Side-chain chemistry of a minibinder against a tRNA methyltransferase

The site on Escherichia coli tRNA/tmRNA (uracil-C(5))-methyltransferase posed a mixed chemical problem. Its strands and loops carried aromatic rings, which favor burial, alongside lysines and arginines, whose charges are costly to remove from water. A 68-residue minibinder had to accommodate both. All structures and binding outcomes described here were computed with a model rather than measured.

Target sequence: MTPEHLPTEQYEAQLAEKVVRLQSMMAPFSDLVPEVFRSPVSHYRMRAEFRIWHDGDDLYHIIFDQQTKSRIRVDSFPAASELINQLMTAMIAGVRNNPVLRHKLFQIDYLTTLSNQAVVSLLYHKKLDDEWRQEAEALRDALRAQNLNVHLIGRATKTKIELDQDYIDERLPVAGKEMIYRQVENSFTQPNAAMNIQMLEWALDVTKGSKGDLLELYCGNGNFSLALARNFDRVLATEIAKPSVAAAQYNIAANHIDNVQIIRMAAEEFTQAMNGVREFNRLQGIDLKSYQCETIFVDPPRSGLDSETEKMVQAYPRILYISCNPETLCKNLETLSQTHKVERLALFDQFPYTHHMECGVLLTAK

Starting binder sequence: MMKKLRTVEAKGHIFELWEDENDNIWVYVLEDGEWKLASRVELRLEPDGVIVEVFYDDEDIELPLYED

The two are predicted to dock like this:
């Protein structure tokens, strides 16, 4: 397999193998057959990053083979969005014969949305000056004349030149509503937008008819918090990373959502605050005891939940758990299954043609 | 043609960083008195500068591309 050719004819067979693997891992906890959510078989990645190689007058994208460490020329990348592939062609066409733009260019980063907007970053090992800006503005204008809706960024040592802006707004149709999520250059973004829609819709489905408030740990930019807000009276959500919290606050405003409260806090510290073990200045003005949370939602990092957080979530009648790592999910289920049963199980094919899988479980108190 | 940028000692090895006429970066490591071309050379932009990442001796070794 090469990066320019996806084995799309093998998609269903590979997905079936993931289903069997997940069922096998989950067997100690549940007999459920996973609900299976399919990705587009190609063009599913909303972002891609490529090194740039110079070969005389030629200039092209490369990646490195993980096994052989060899350079692989890539003129197209069918795993990436159609817009990324169009931009790969158009960017090389605009840069290859431009002495200013190609000079010491070593990487191009692409970030796109389903709403057909793009931020493209050019990374250099030289200083960027006014001549670069003028040539980059001409390139941007030429790309826009081709109906490629791009914002260009130049990056170099201690330098970031934004011709316009460093963000684009993703617009996702989620269960009949348009959700707006700002995607910021050089920050985390959901890698597979089509799968994100399905994950959000599944989360809405499994929480339909909920009463009271939602508690969410590891909320990121509010991806789930904002979508789930329509099923709950209020949402209280935590996230430790400053850029993620800032993005979540923007997204709350952009979607005109009035029942979500985001707190910049580690899940572990928040657990202590909810249990009354410690007081935190960050929580001034927030009446934690006023929240009536029957449901807790967690989307933890690959390491899963720590033991303190496991105990905390067991106090809730319903646990919604989205996992990027079925192994750590199963480790957590060794504890959680003592108090909760698996009511729903889903497999989300977030990373087609890889061994990785995203999964979801709804746990309800026995 | 090739322009030597710097010599760097890291993780007990001696490296030379070079730039070719096409602005590509090449890395050589001193091994038993001879310079050998490093197999994987990736560039990464950090706030303070460009870092050259080299896979050598089963380690990822980071070398600053430029002085100071």
């Amino acid at each position: 397999m090469t990066p320019e050719h996806l084995p799309t004819e093998q998609y269903e067979a590979q997905l079936a193998e993931k289903v069997v693997r997940l069922q096998s891992m989950m067997a100690p906890f549940s007999d459920l057959v996973p609900e299976v959510f399919r990705s587009p078989v190609s063009h599913y990645r909303m972002r891609a990053e490529f090194r740039i190689w110079h070969d005389g007058d030629d200039l092209y994208h490369i990646i490195f083979d993980q096994q052989t460490k060899s350079r692989i020329r890539v003129d197209s990348f069918p795993a990436a969005s159609e817009l990324i592939n169009q931009l790969m062609t158009a960017m090389i066409a605009g840069v290859r014969n431009n002495p200013v733009l190609r000079h010491k260019l070593f990487q191009i980063d692409y970030l796109t949305t389903l709403s057909n907007q793009a931020v493209v970053s050019l990374l250099y090992h030289k200083k960027l000056d006014d001549e670069w800006r003028q040539e980059a503005e001409a390139l941007r204008d030429a790309l826009r004349a081709q109906n490629l809706n791009v914002h260009l960024i130049g990056r170099a040592t201690k330098t970031k030149i934004e011709l316009d802006q460093d963000y684009i707004d993703e617009r996702l149709p989620v269960a009949g509503k348009e959700m707006i999520y700002r995607q910021v250059e050089n920050s985390f973004t959901q890698p597979n937008a089509a799968m994100n829609i399905q994950m959000l819709e599944w989360a809405l489905d499994v929480t339909k008819g909920s009463k009271g408030d939602l508690l969410e740990l590891y909320c990121g930019n509010g991806n789930f918090s904002l979508a789930l807000a329509r099923n709950f009276d209020r949402v209280l959500a935590t996230e430790i990373a400053k850029p993620s919290v800032a993005a979540a606050q923007y997204n709350i405003a952009a979607n005109h959502i009035d029942n979500v409260q985001i707190i910049r806090m580690a899940a572990e510290e928040f657990t202590q605050a909810m249990n009354g073990v410690r007081e935190f200045n960050r929580l001034q003005g927030i009446d934690l005891k006023s929240y009536q949370c029957e449901t807790i939602f967690v989307d933890p990092p690959r390491s899963g939940l720590d033991s303190e957080t496991e105990k905390m979530v067991q106090a809730y009648p319903r646990i919604l758990y989205i996992s990027c790592n079925p192994e750590t999910l199963c480790k957590n289920l060794e504890t959680l299954s003592q108090t909760h049963k698996v009511e729903r199980l889903a497999l989300f094919d977030q990373f087609p043609y890889t061994h990785h899988m995203e999964c979801g479980v709804l746990l309800t108190a026995k | 043609m090739m322009k030597k940028l710097r010599t760097v000692e890291a993780k007990g090895h001696i490296f030379e960083l070079w730039e070719d006429e096409n602005d590509n970066i090449w890395v050589y490591v001193l091994e038993d008195g001879e310079w050998k071309l490093a197999s994987r050379v990736e560039l990464r932009l950090e706030p303070d500068g460009v870092i050259v990442e080299v896979f050598y001796d089963d380690e990822d070794i980071e070398l600053p591309l430029y002085e100071d």

Trial 1. The p.Asn24Thr variant was set against the starting binder, the initial working design, and its predicted binding was inferior. In the binder's third strand, Asn24 had rested against target Trp53 and His54 and hydrogen-bonded to the His54 backbone. The variant could not be placed reliably, perhaps because the short, branched threonine could not reproduce that bond, and asparagine was retained.

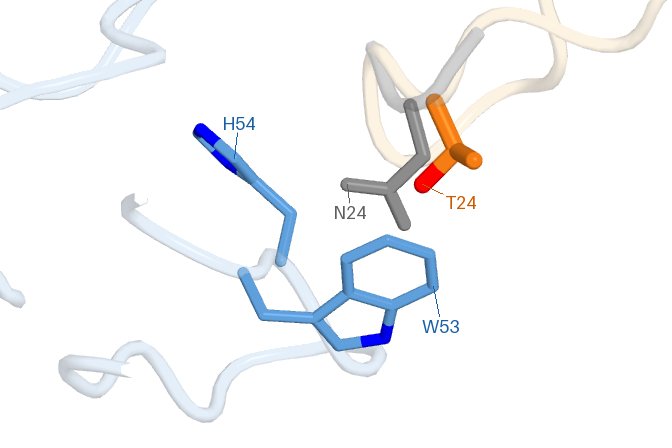
The p.Asn24Thr mutation is shown with the old side chain gray, the new one orange, and target Trp53 and His54 blue. Throughout, dashed lines are the polar contacts of just the one model drawn; a bond that most other predictions lack is treated as absent in the text.

Trial 2. In silico, the affinity of the p.Asn24His variant was on par with the working design. Histidine, planar and polar like the asparagine amide, preserved both the packing and the hydrogen bond. Some contacts elsewhere disappeared, including that of binder Trp26 with target Trp53, and the mutation was not adopted.

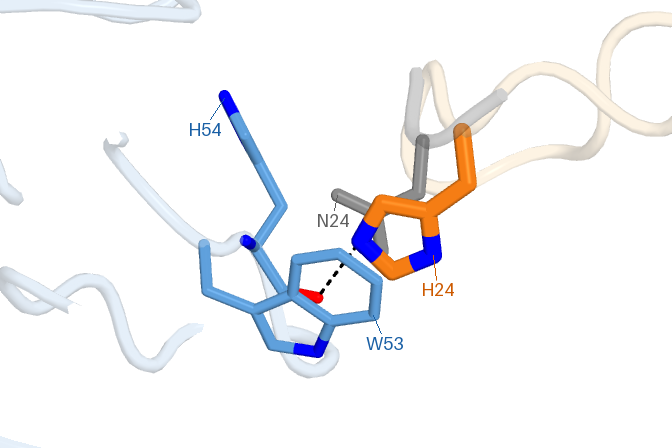
The p.Asn24His mutation beside target Trp53 and His54.

Trial 3. What p.Val50Ile produced was tighter predicted binding. Valine, in the binder's sixth strand, had touched target His125, whereas isoleucine reached Phe106 as well. Its additional carbon probably filled space beside the two rings while preserving the branched shape that suits a strand. Ile50 entered the working design.

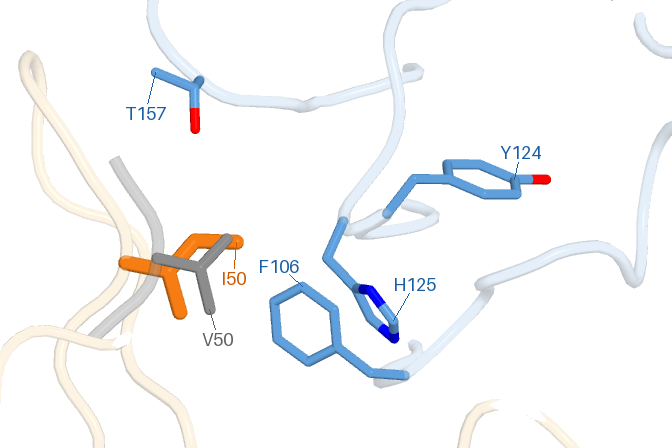
The p.Val50Ile mutation among target Phe106, Tyr124, His125 and Thr157.

Trial 4. The p.Val41Pro mutation probably made no difference to modelled binding. The backbone of this binder loop residue had hydrogen-bonded to target Arg51, while proline only grazed target Phe64. That bond therefore appeared dispensable, but valine stayed.

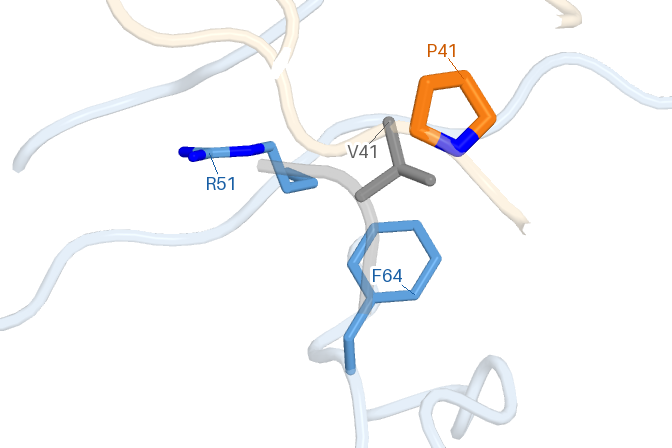
The p.Val41Pro mutation with target Arg51 and Phe64.

Trial 5. With p.Asn24Gly, the computed association deteriorated sharply, and no dependable arrangement of the complex emerged. Glycine offered no side chain to lie against target Trp53 or bond to the His54 backbone, and its flexibility may also have loosened the strand. It was discarded.

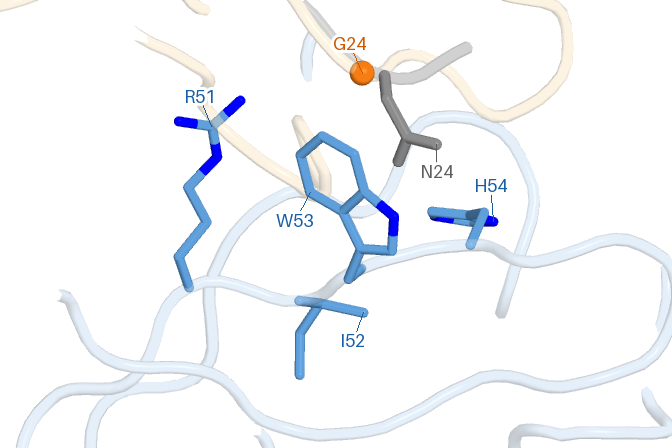
The p.Asn24Gly variant overlaid on the earlier design's pose, with target Arg51, Ile52, Trp53 and His54.

Trial 6. Checked in silico, p.Leu43Pro looked like an upgrade. Proline, in the binder's fifth strand, kept leucine's contact with target Phe106 and added a backbone hydrogen bond to target Arg51. That arginine lost its bond to binder Val41 but gained packing and a salt bridge with binder Glu42. Although proline often disrupts strands, here its ring may have held the backbone in a shape suited to Arg51. Pro43 was carried forward.

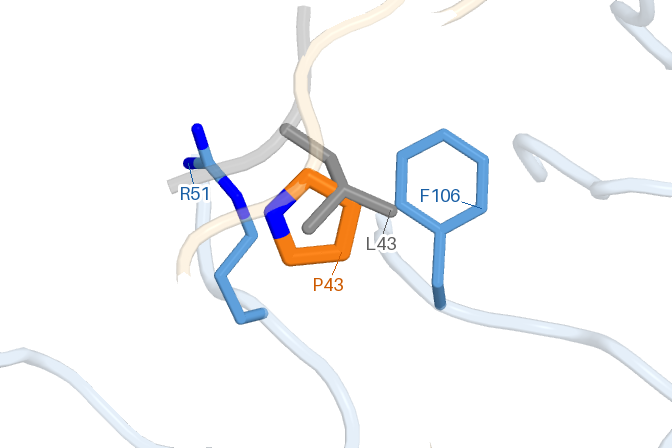
The p.Leu43Pro mutation with target Arg51 and Phe106.

Trial 7. The p.Leu65Phe variant was compared with the working design, and its predicted binding was indistinguishable. Either side chain in this binder loop leaned on target His125, so an aromatic ring apparently offered no advantage. Leucine remained.

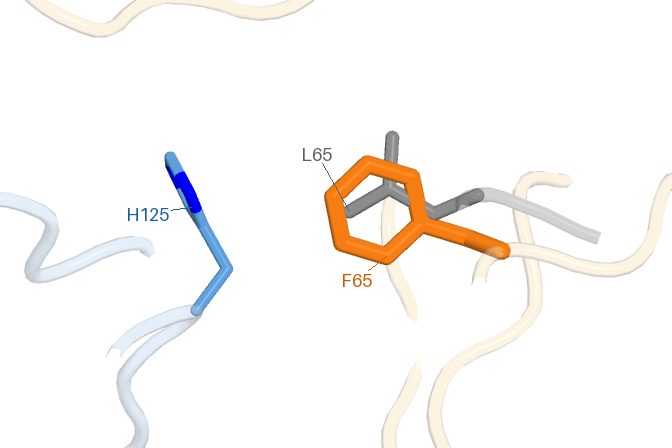
The p.Leu65Phe mutation beside target His125.

Trial 8. In silico, the affinity of the p.Arg40Gly variant matched that of the working design. Arg40, in a binder loop, had contacted target Phe64 and Lys69 and shared a main-chain hydrogen bond with Lys69, at the price of bringing two positive charges together. Glycine scarcely reached Lys69, and binder Glu42 lost its packing against target Arg51. Relief from repulsion may have offset the lost contacts. The mutation was not kept.

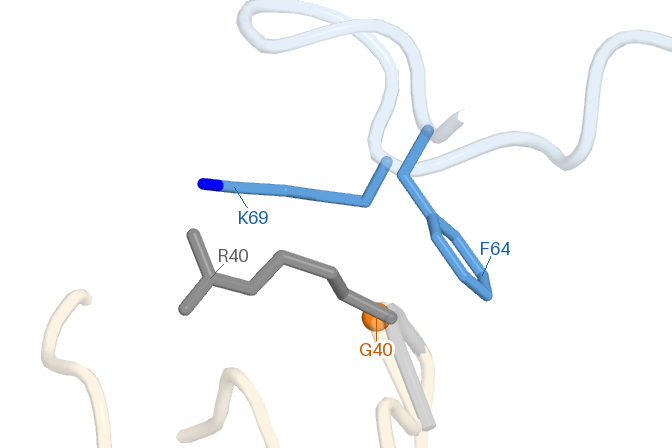
The p.Arg40Gly mutation with target Phe64 and Lys69.

Trial 9. What p.Phe55Met produced was much weaker predicted binding. Phenylalanine, in the binder's sixth strand, had lain against target Lys69, but with methionine the binder's placement became uncertain. Both residues are hydrophobic, so methionine's flexibility may have been the difficulty. Phe55 was retained.

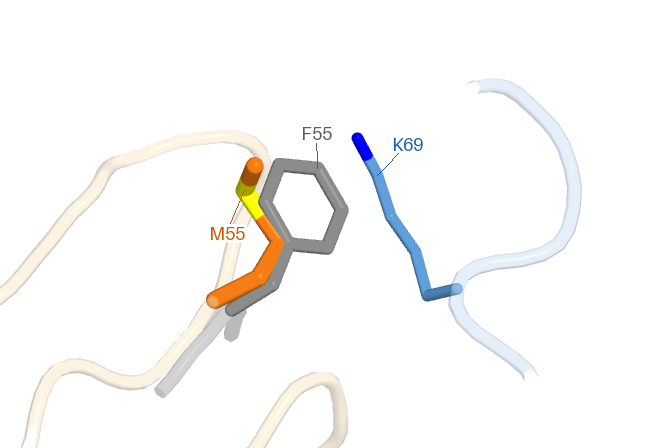
The p.Phe55Met mutation beside target Lys69.

Trial 10. The p.Val41Ala mutation was predicted to improve binding. Both residues merely brushed target Phe64, so direct contacts did not explain the gain. Elsewhere, binder Ser39 replaced Arg40 in packing against target Lys69, binder Tyr66 gained a hydrogen bond to target His125, and binder Asp23 lost one to the backbone of target Lys104. The smaller side chain possibly let the loop settle differently. Ala41 joined the working design.

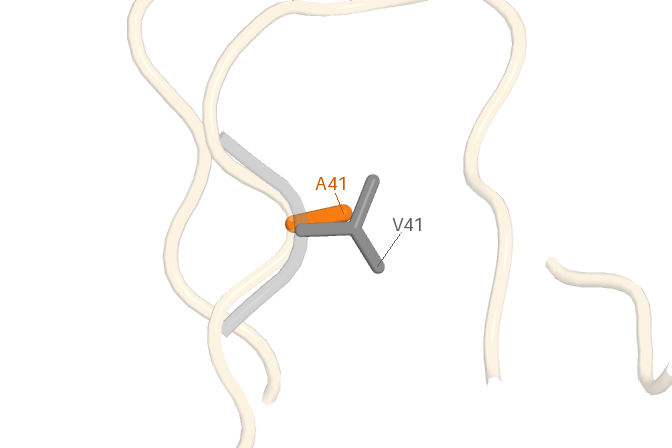
The p.Val41Ala mutation, with no target residue near enough to be drawn.

Trial 11. With p.Phe55Ile, the modelled association seemed to hold. Isoleucine met target Phe64 in place of Lys69. Among other shifts, the backbone of binder Arg40 gained a hydrogen bond to target Arg71, while binder Glu42 lost its salt bridge to target Arg51. Together with the methionine result, this suggested that a fairly rigid hydrophobic group mattered more than aromaticity. Phenylalanine stayed.

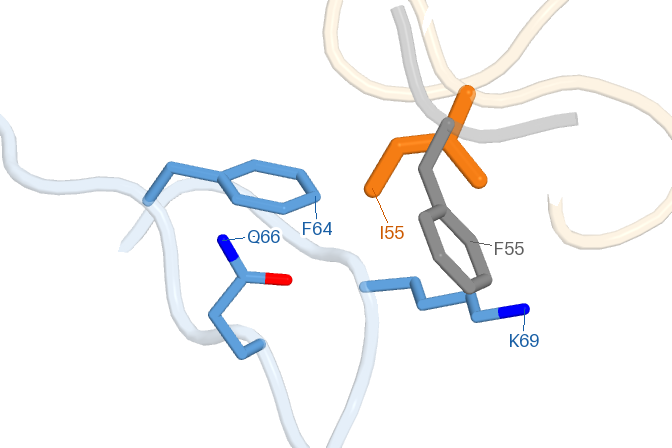
The p.Phe55Ile mutation with target Phe64, Gln66 and Lys69.

Trial 12. Evaluated computationally, p.Asn24Ile looked like a severe downgrade, and the complex had no trustworthy geometry. Isoleucine is branched like threonine, and its side chain could not replace asparagine's hydrogen bond to target His54. Nonpolar bulk beside target Trp53 was apparently insufficient, and the mutation was dropped.

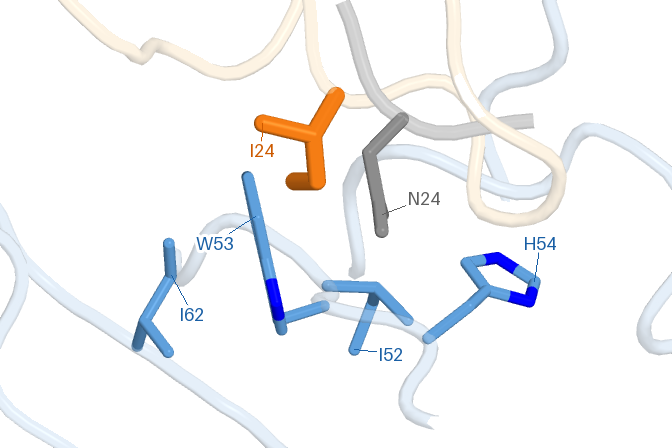
The p.Asn24Ile variant overlaid on the earlier design's pose, with target Ile52, Trp53, His54 and Ile62.

Trial 13. The p.Glu19Asp variant was set against the working design, and its predicted binding was far inferior. Glu19, in the binder's second strand, had formed a salt bridge with target Lys104, whereas the variant could not be positioned with confidence. Aspartate has the same charge on a chain one methylene shorter, which suggested that reach mattered. Glutamate was kept.

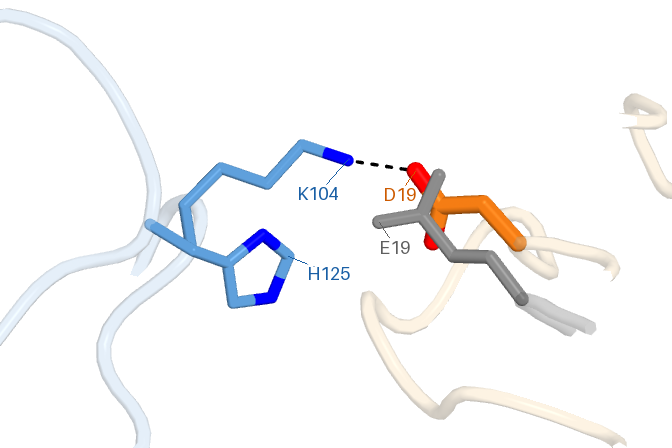
The p.Glu19Asp mutation with target Lys104 and His125.

Trial 14. In silico, the affinity of the p.Leu45Trp variant declined steeply. Tryptophan, in the binder's fifth strand, retained leucine's contacts with target Leu123, Arg155 and Ala156 and added a hydrogen bond to the Ala156 backbone. Binder Ile25 gained contact with target His125, but binder Tyr66 lost its bond to that residue, and binder Ser39 parted from target Lys69. These exchanges did not explain so large a decline, although the bulky indole may have strained the fit. Leucine remained.

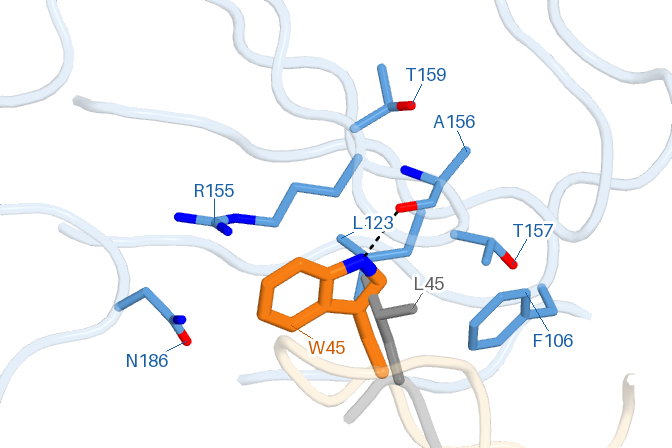
The p.Leu45Trp mutation among target residues including Phe106, Leu123, Arg155 and Ala156.

The best design overall was p.Val41Ala/p.Leu43Pro/p.Val50Ile, which had a confidently modelled interface and far better predicted binding than the starting binder.

Final binder sequence: MMKKLRTVEAKGHIFELWEDENDNIWVYVLEDGEWKLASRAEPRLEPDGIIVEVFYDDEDIELPLYED

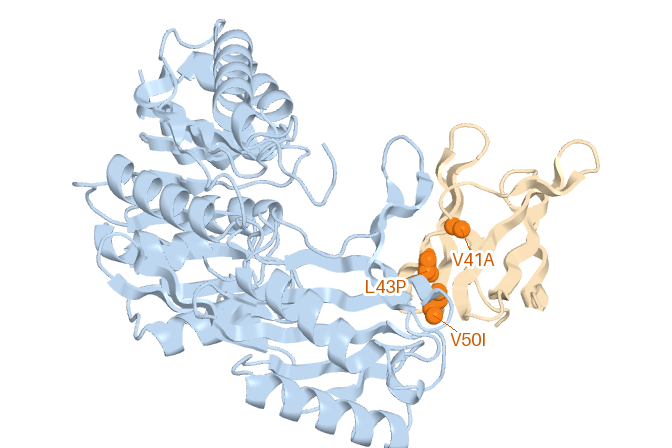
The whole final complex, with the target pale blue, the binder pale orange, and side chains that differ from the start as orange spheres.

For this target, the predictions favored two precise polar contacts: a planar hydrogen-bonding side chain, asparagine or histidine, at binder position 24 against target Trp53 and His54, and glutamate at position 19 opposite target Lys104. For nonpolar packing, they favored binder Ile50 against target Phe106 and His125, binder Leu45 against target Leu123, Arg155 and Ala156, and phenylalanine or isoleucine at position 55. Near target Arg51, the preferred binder segment had a small Ala41 and a rigid Pro43 flanking Glu42, while positions 40 and 65 tolerated the mutations tried. The predictions argued against glycine or beta-branched residues at 24, a shortened acid at 19, methionine at 55 and tryptophan at 45.